# Refining a nanobody against a Pseudomonas DUF7693 protein

The surface covered by this nanobody was a stretch of β-strands and neighbouring loops, where hydrophobic side chains lay among charged and polar ones. It belonged to a DUF7693 domain-containing protein from Pseudomonas, and the sequence used may represent just one domain. Nothing was measured experimentally: all structures and binding effects here are computational predictions.

Target sequence: MTALLTARDVCQRLREAALGVLMFNRSETPADTGLVAVDIEGWRLLLDVEGGRLHHCEQCRCPDGREWHFNSRYGTDPVNLLSTWELAQIENLLKH

Starting nanobody (VHH): EVQLVESGGGLVQAGGSLRLSCVASGIGANLNSMAWYRQPPGNERDWVATINLVGTKYADSVKGRFTVSRDNAKNTLYLQMNSLEPEDTATYYCWDIFNQIWGQGTLVTVSS

A model of the two together, with the target as the first chain:
Amino acid sequence: MTALLTARDVCQRLREAALGVLMFNRSETPADTGLVAVDIEGWRLLLDVEGGRLHHCEQCRCPDGREWHFNSRYGTDPVNLLSTWELAQIENLLKH
Amino acid sequence: EVQLVESGGGLVQAGGSLRLSCVASGIGANLNSMAWYRQPPGNERDWVATINLVGTKYADSVKGRFTVSRDNAKNTLYLQMNSLEPEDTATYYCWDIFNQIWGQGTLVTVSS
Repeated sequence: MTALLTARDVCQRLREAALGVLMFNRSETPADTGLVAVDIEGWRLLLDVEGGRLHHCEQCRCPDGREWHFNSRYGTDPVNLLSTWELAQIENLLKH
Repeated sequence: EVQLVESGGGLVQAGGSLRLSCVASGIGANLNSMAWYRQPPGNERDWVATINLVGTKYADSVKGRFTVSRDNAKNTLYLQMNSLEPEDTATYYCWDIFNQIWGQGTLVTVSS
């Protein structure tokens, strides 16, 4: 049985970046799609960022190939699991 | 290795319409978070439209004239371009936002 990434797994990765425990790298992207690809020590995330505000996590892939995808009908958004402080820290990292 | 191939470009008169296609293939390919860009002759690539799991967004210059859509069964992203203007002349590229992969581009020329 292959374990899947959960919203809580993705949230935990974001928390560790917010605490400064893991390096958070924003990908170089052309132009303003409103979606920002980031790397948190090998985890690839796609974040919906508008006006400097983080709205949701679109997708995540960890190094072993497991993936998580946003599902508005059945899923919890990892971003909604972050505290206000954690969210603010991620938003500051996205400004870098 | 994700690959994107655009098609459907060509010469069209001002006021006309054209539909571009972008076919995605390869391991990890999906159409969940995709964008269209264009590069006018001698200029930088400009964002045109985005489609993701939530909805669509458009650059102000194309709102009301262009529509992005996808057909997941065919792994194909579309850009419907209506009311074309000479200023829309450019090479159009699809972009896989998550995997950070560009297509090769398809040229659209709008004559006055």

Residues are numbered sequentially along each chain, not by an antibody scheme. Each round made one mutation in the best design so far and compared the two.

## The target's strands beneath the CDR loops

Round 1 tested G28N in CDR1, where the binder's Gly28 only grazed the target's Arg61. The G28N variant was predicted to bring neither gain nor loss, and was not kept. Asparagine did rest against Arg61, but this extra contact at the edge of the interface apparently counted for little.

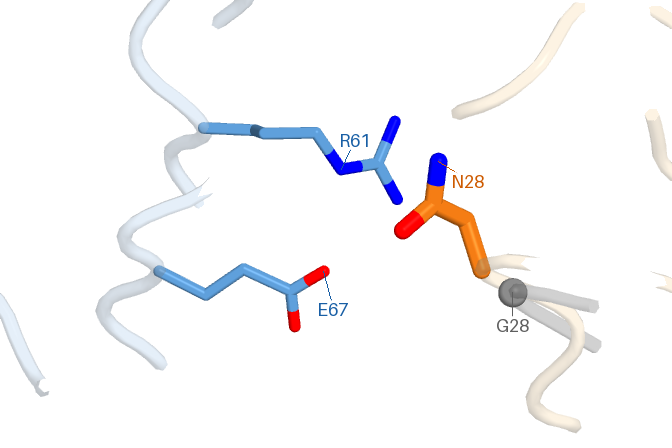
G28N near the target's Arg61 and Glu67, with the old side chain in gray, the new one in orange and target residues in blue. These views use one predicted model apiece and draw its polar contacts as dashes; the text follows the consensus of the predictions, so the two can differ.

Round 2 tested F98Y in CDR3. The binder's Phe98 lay against the target's Arg44, Leu45, Leu46, Gln59, Cys60 and Arg61, and made a backbone hydrogen bond to Arg44. F98Y weakened predicted binding and was set aside. Tyrosine added a hydrogen bond to the backbone of Arg44 but lost touch with Leu45, Cys60 and Arg61, while the binder's Asn99 lost its bond to Arg61. Making room for the hydroxyl probably unseated a well-fitted ring.

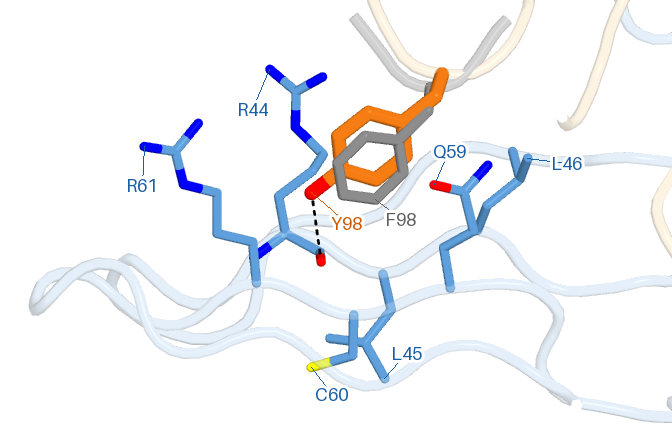
F98Y among the target's Arg44, Leu45, Leu46, Gln59, Cys60 and Arg61.

Round 3 tested L53F in CDR2, where the binder's Leu53 leaned on the target's Glu58 and bonded to it through the backbone. The complex bearing L53F was predicted to be about as tight as that of the best design so far, so leucine stayed. The ring reached the target's Phe70, but the backbone bond disappeared. The binder's Val54 also left Phe70, and its Ser33 lost a hydrogen bond to the target's Gln59. Gains and losses seem to have cancelled.

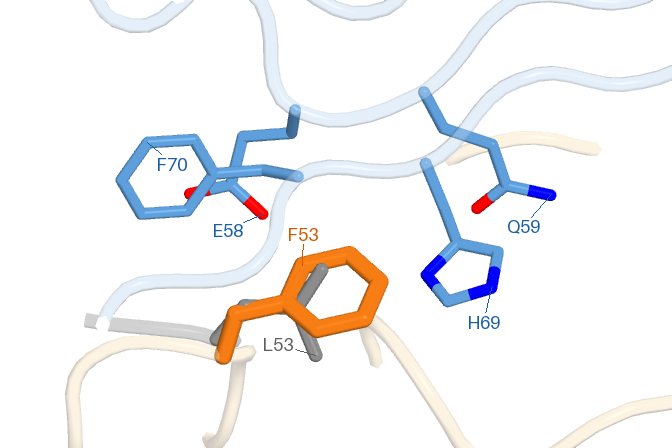
L53F beside the target's Glu58, Gln59, His69 and Phe70.

Round 4 tested F98Q, replacing the binder's ring between the target's Leu46 and Arg61 with a flexible amide. The F98Q variant was dropped, with far worse predicted binding. No reliable bound arrangement emerged, so its contacts could not be interpreted. Losing a broad nonpolar surface was a plausible cause.

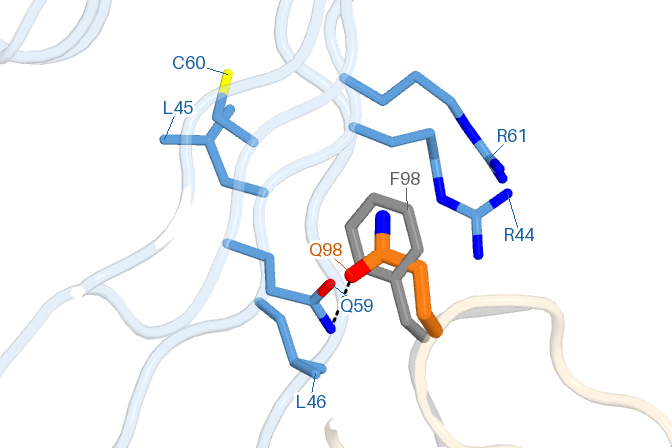
F98Q with the target's Arg44, Leu45, Leu46, Gln59, Cys60 and Arg61.

Round 5 tested L53K, putting a positive charge where the binder's leucine met the target's Glu58. L53K left predicted binding essentially unchanged and was not adopted. Lysine kept the Glu58 contacts and formed hydrogen bonds to the target's His69 and the backbone of Phe70. However, the binder's Ser33 lost its bonds to Glu58 and Gln59, so the new bonds may merely have replaced old ones.

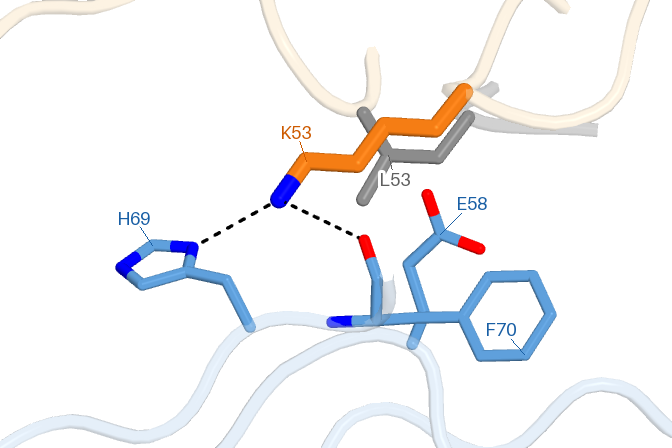
L53K beside the target's Glu58, His69 and Phe70.

Round 6 tested F98K at the binder's phenylalanine, whose partners included the target's Leu45, Leu46, Arg44 and Arg61. The complex bearing F98K was predicted to be much looser, and the mutation was discarded. The modelling could not place this binder with confidence. Chemically, lysine would remove the ring and bring a positive charge near two arginines, and either could have hurt.

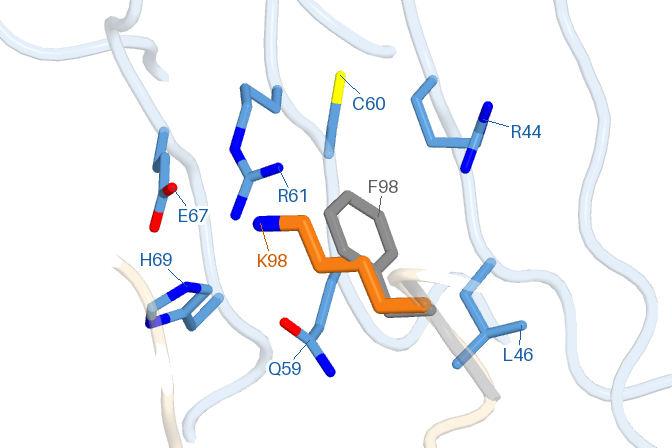
F98K, overlaid on the earlier design's pose, with target residues including Arg44, Leu46, Arg61 and Glu67.

Round 7 tested S33W in CDR1, where the binder's Ser33 formed hydrogen bonds to the target's Glu58 and Gln59. The S33W variant was predicted to bind worse and was dropped. Tryptophan touched the target's Leu35, Leu46 and Glu58 but made neither of serine's bonds. The binder's Asn52 lost contact with Glu58, and its Leu53 lost the backbone bond there. Despite a new bond from the binder's Gln100 to the target's Ser27, hydrophobic bulk seemed a poor substitute for a small polar group.

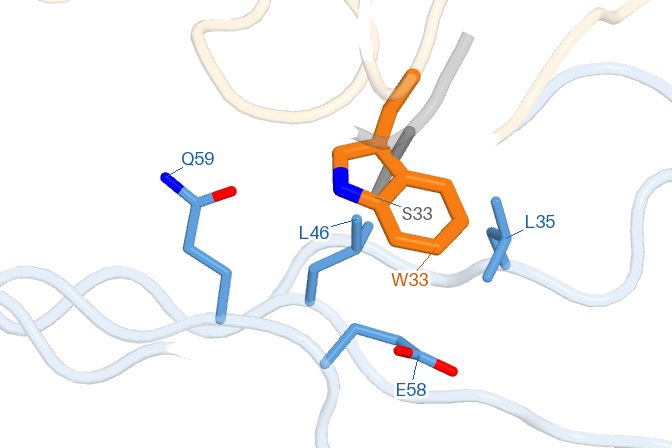
S33W among the target's Leu35, Leu46, Glu58 and Gln59.

## Beside the target's Leu35 and Ala37

Round 8 tested N52S in CDR2 of the still unchanged starting design. The binder's Asn52 sat against the target's Leu35 and Glu58. N52S strengthened predicted binding, and this variant became the best design so far. Serine hardly reached either residue, so added contact did not explain the gain. The smaller side chain may have relieved crowding, a reminder that touching the target is not always useful.

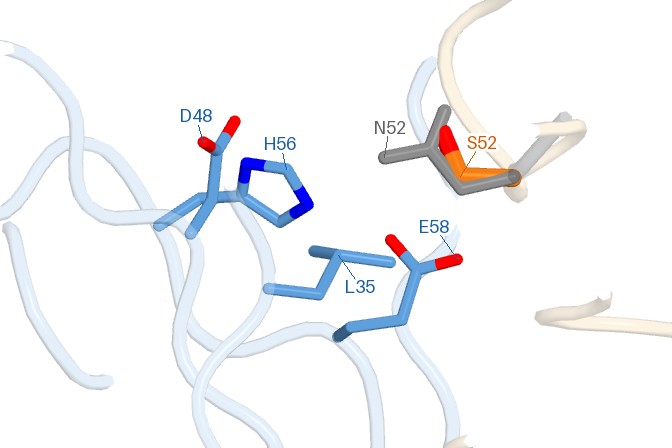
N52S near the target's Leu35, Asp48, His56 and Glu58.

Round 9 added Q100L to the N52S design, in which the binder's CDR3 residue Gln100 rested on the target's Ala37. The complex bearing Q100L was predicted to be tighter, and the mutation was carried forward. Leucine had the same partner, so any explanation had to rest on chemistry. Alanine offers only a methyl group, which a leucine can cover without the cost of stripping water from an amide.

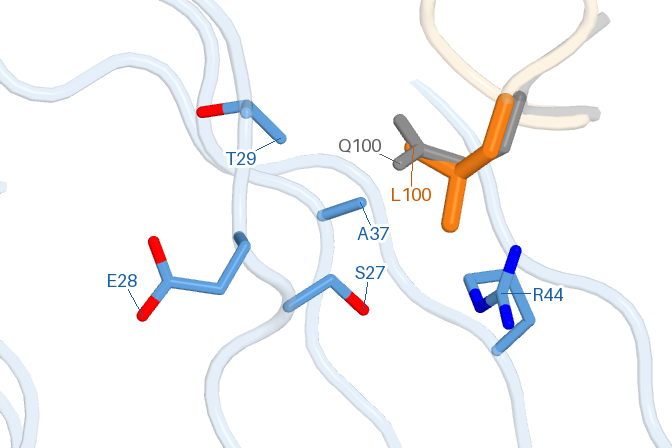
Q100L near the target's Ser27, Thr29, Ala37 and Arg44.

## Around the target's Glu58 and Gln59

Round 10 tested F98R in the design carrying N52S and Q100L. The binder's Phe98 still spanned the target's strands at Arg44 to Leu46 and Gln59 to Arg61. The F98R variant was dropped because it was predicted to bind worse. Arginine formed a salt bridge with the target's Glu67 and a hydrogen bond to Gln59, but it sat close to the like-charged Arg61 and no longer touched Leu45 or Cys60. The binder's Leu100 also came off the target's Ala37. The new polar interactions apparently could not repay the repulsion and lost packing.

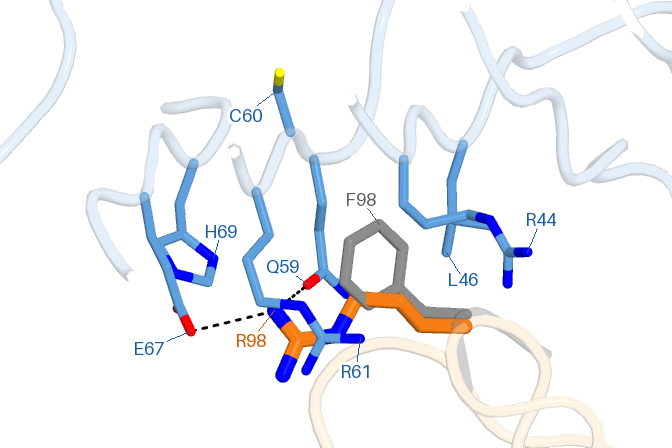
F98R among target residues including Arg44, Leu46, Gln59, Arg61 and Glu67.

Round 11 tested N32Y in CDR1, where the binder's Asn32 touched the target's Gln59. N32Y strengthened predicted binding and joined N52S and Q100L in the best design so far. Tyrosine kept the Gln59 contact and extended to the target's His69. Elsewhere, the binder's Trp95 met the target's Thr29, while the binder's Lys57 lost a salt bridge to the target's Glu50. The likely benefit was a broad ring covering surface that asparagine was too short to reach.

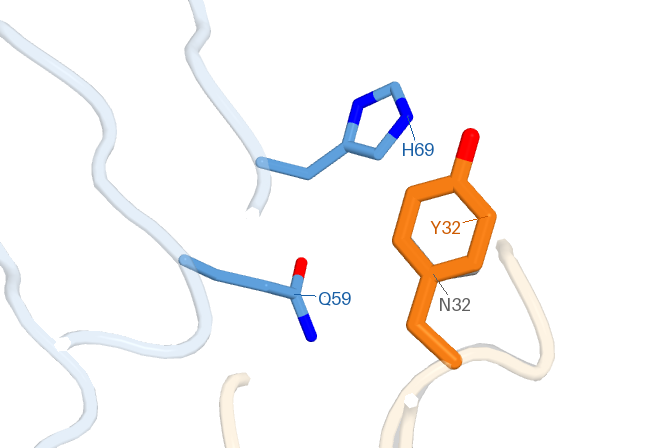
N32Y beside the target's Gln59 and His69.

Round 12 tested S52H, at the binder serine that just brushed the target's Leu35 and Glu58. The complex bearing S52H was predicted to be far looser, so serine remained. Histidine pressed against both residues and hydrogen-bonded to Glu58, but the binder's Leu100 lost the target's Ala37. Together with round 8, this suggested a space too cramped for larger side chains, even one offering a hydrogen bond.

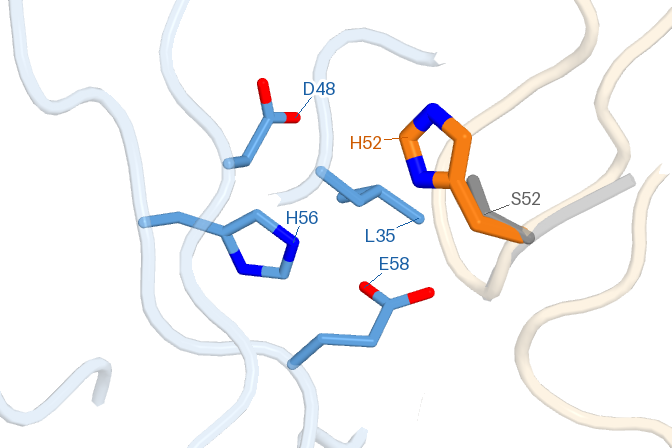
S52H near the target's Leu35, Asp48, His56 and Glu58.

Round 13 tested L53R. By then the binder's Leu53 touched the target's His69 and Phe70 as well as Glu58. The L53R variant had weaker predicted binding and was dropped. Arginine kept those contacts and added a salt bridge to Glu58, and the binder's framework made new contacts with the target's Ala31 and Thr33. Yet the binder's Tyr32 lost Gln59 and His69, and its Asn30 lost a hydrogen bond to Gln59. As with phenylalanine and lysine here, gains came at CDR1's expense. The price may have been higher now that Tyr32 was present.

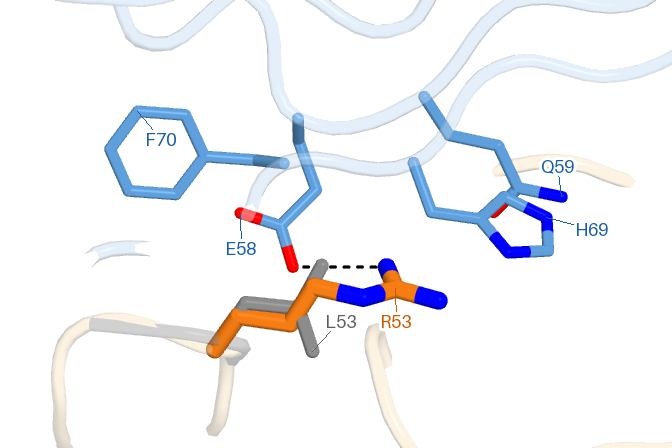
L53R beside the target's Glu58, Gln59, His69 and Phe70.

Round 14 tested S33L, at the binder serine that bonded to the target's Glu58 and Gln59. S33L greatly weakened predicted binding and was discarded. Leucine contacted the target's Leu35 and Leu46, both hydrogen bonds vanished, and the binder shifted on the target. Its Tyr32 moved from Gln59 and His69 to Leu46 and Glu58. Like the tryptophan result, this suggested that serine's small size and hydroxyl helped hold CDR1 in place.

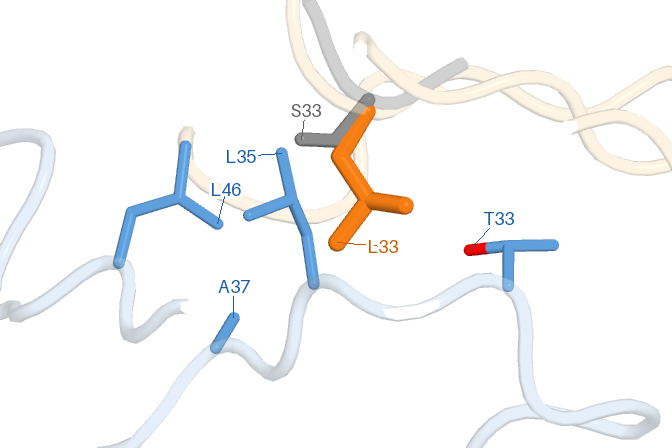
S33L with the target's Thr33, Leu35, Ala37 and Leu46, the old binder overlaid on the new pose.

## CDR3 over the target's Leu46

Round 15 tested I97L, where the binder's Ile97 lay on the target's Thr33, Leu35 and Leu46. The complex bearing I97L was predicted to be no tighter or looser, so isoleucine stayed. Leucine touched the same residues. The binder's Gly28 gained a backbone hydrogen bond to the target's Arg61, while its Trp95 left the target's Thr29. This largely nonpolar patch seemed to accept either isomer.

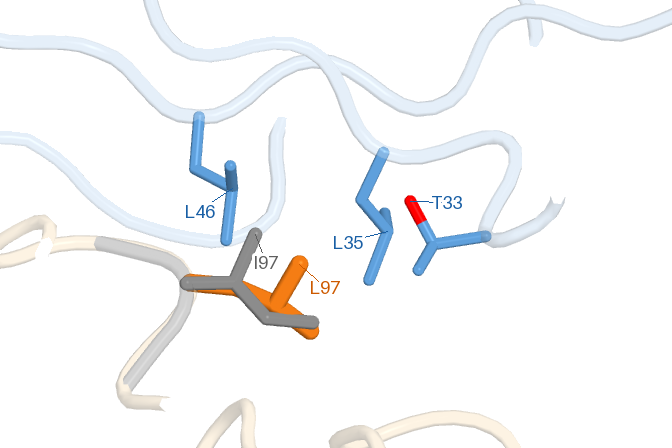
I97L against the target's Thr33, Leu35 and Leu46.

Round 16 tested F98Q again, now alongside N32Y, N52S and Q100L, with the binder's Phe98 making the same contacts as before. The F98Q variant was predicted to bind worse and was dropped, though the loss was smaller than in round 4. This time a bound arrangement could be examined. Glutamine kept the backbone bond to the target's Arg44 and touched Leu46 and Gln59, but missed Leu45, Cys60 and Arg61. The binder also lost its Asn30 bond to Gln59 and its Leu100 contact with Ala37. The improved surroundings may have cushioned the loss of the ring.

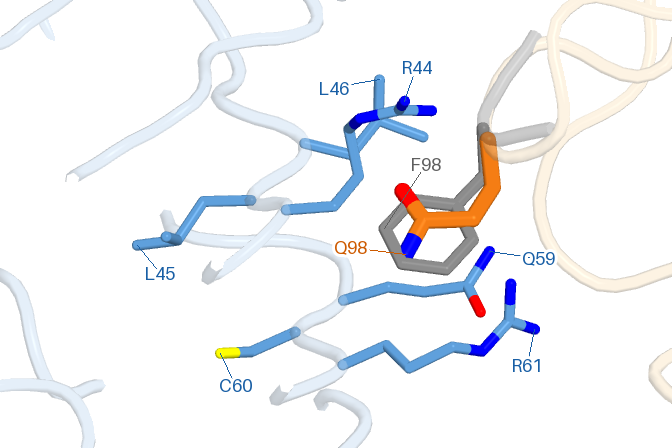
F98Q in the design carrying N32Y, N52S and Q100L, with the target's Arg44, Leu45, Leu46, Gln59, Cys60 and Arg61.

## The interface as a whole

The best design overall carried N32Y, N52S and Q100L. It was predicted to bind far better than the starting nanobody, with a confidently modelled interface.

Final nanobody: EVQLVESGGGLVQAGGSLRLSCVASGIGANLYSMAWYRQPPGNERDWVATISLVGTKYADSVKGRFTVSRDNAKNTLYLQMNSLEPEDTATYYCWDIFNLIWGQGTLVTVSS

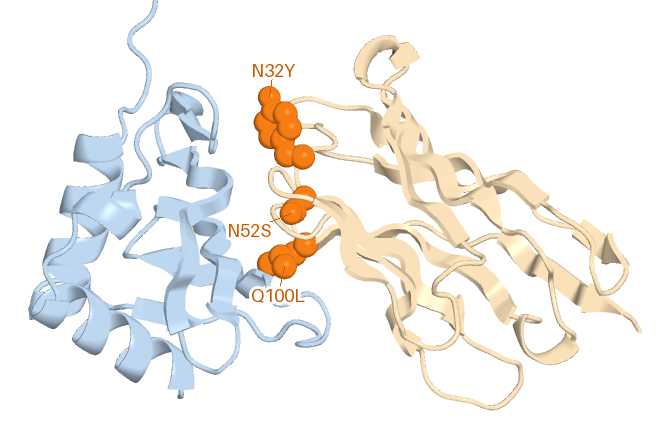
The final complex, with the target in pale blue, the binder in pale orange and the side chains that differ from the start as orange spheres.

The predictions favored two anchors on the binder. One was Phe98, a plain aromatic ring across the target's strands from Leu46 to Arg61. The other was Ser33, small and polar, bonded to the target's Glu58 and Gln59. Around them, the models preferred tyrosine at binder position 32 to reach the target's His69, a small serine at 52, and leucine at 100 over the target's Ala37. Isoleucine or leucine served at 97, and nothing tried at 53 surpassed leucine. The binder's Tyr37, Trp47, Trp95 and Trp102 covered the target's loop around Pro30 and Asp32, although their importance went untested.

The predictions argued against polar or charged replacements at 98, even tyrosine, against hydrophobic bulk at 33, and against larger side chains at 52. They also disfavored arginine at 53 or 98, where a new salt bridge came at the cost of existing contacts.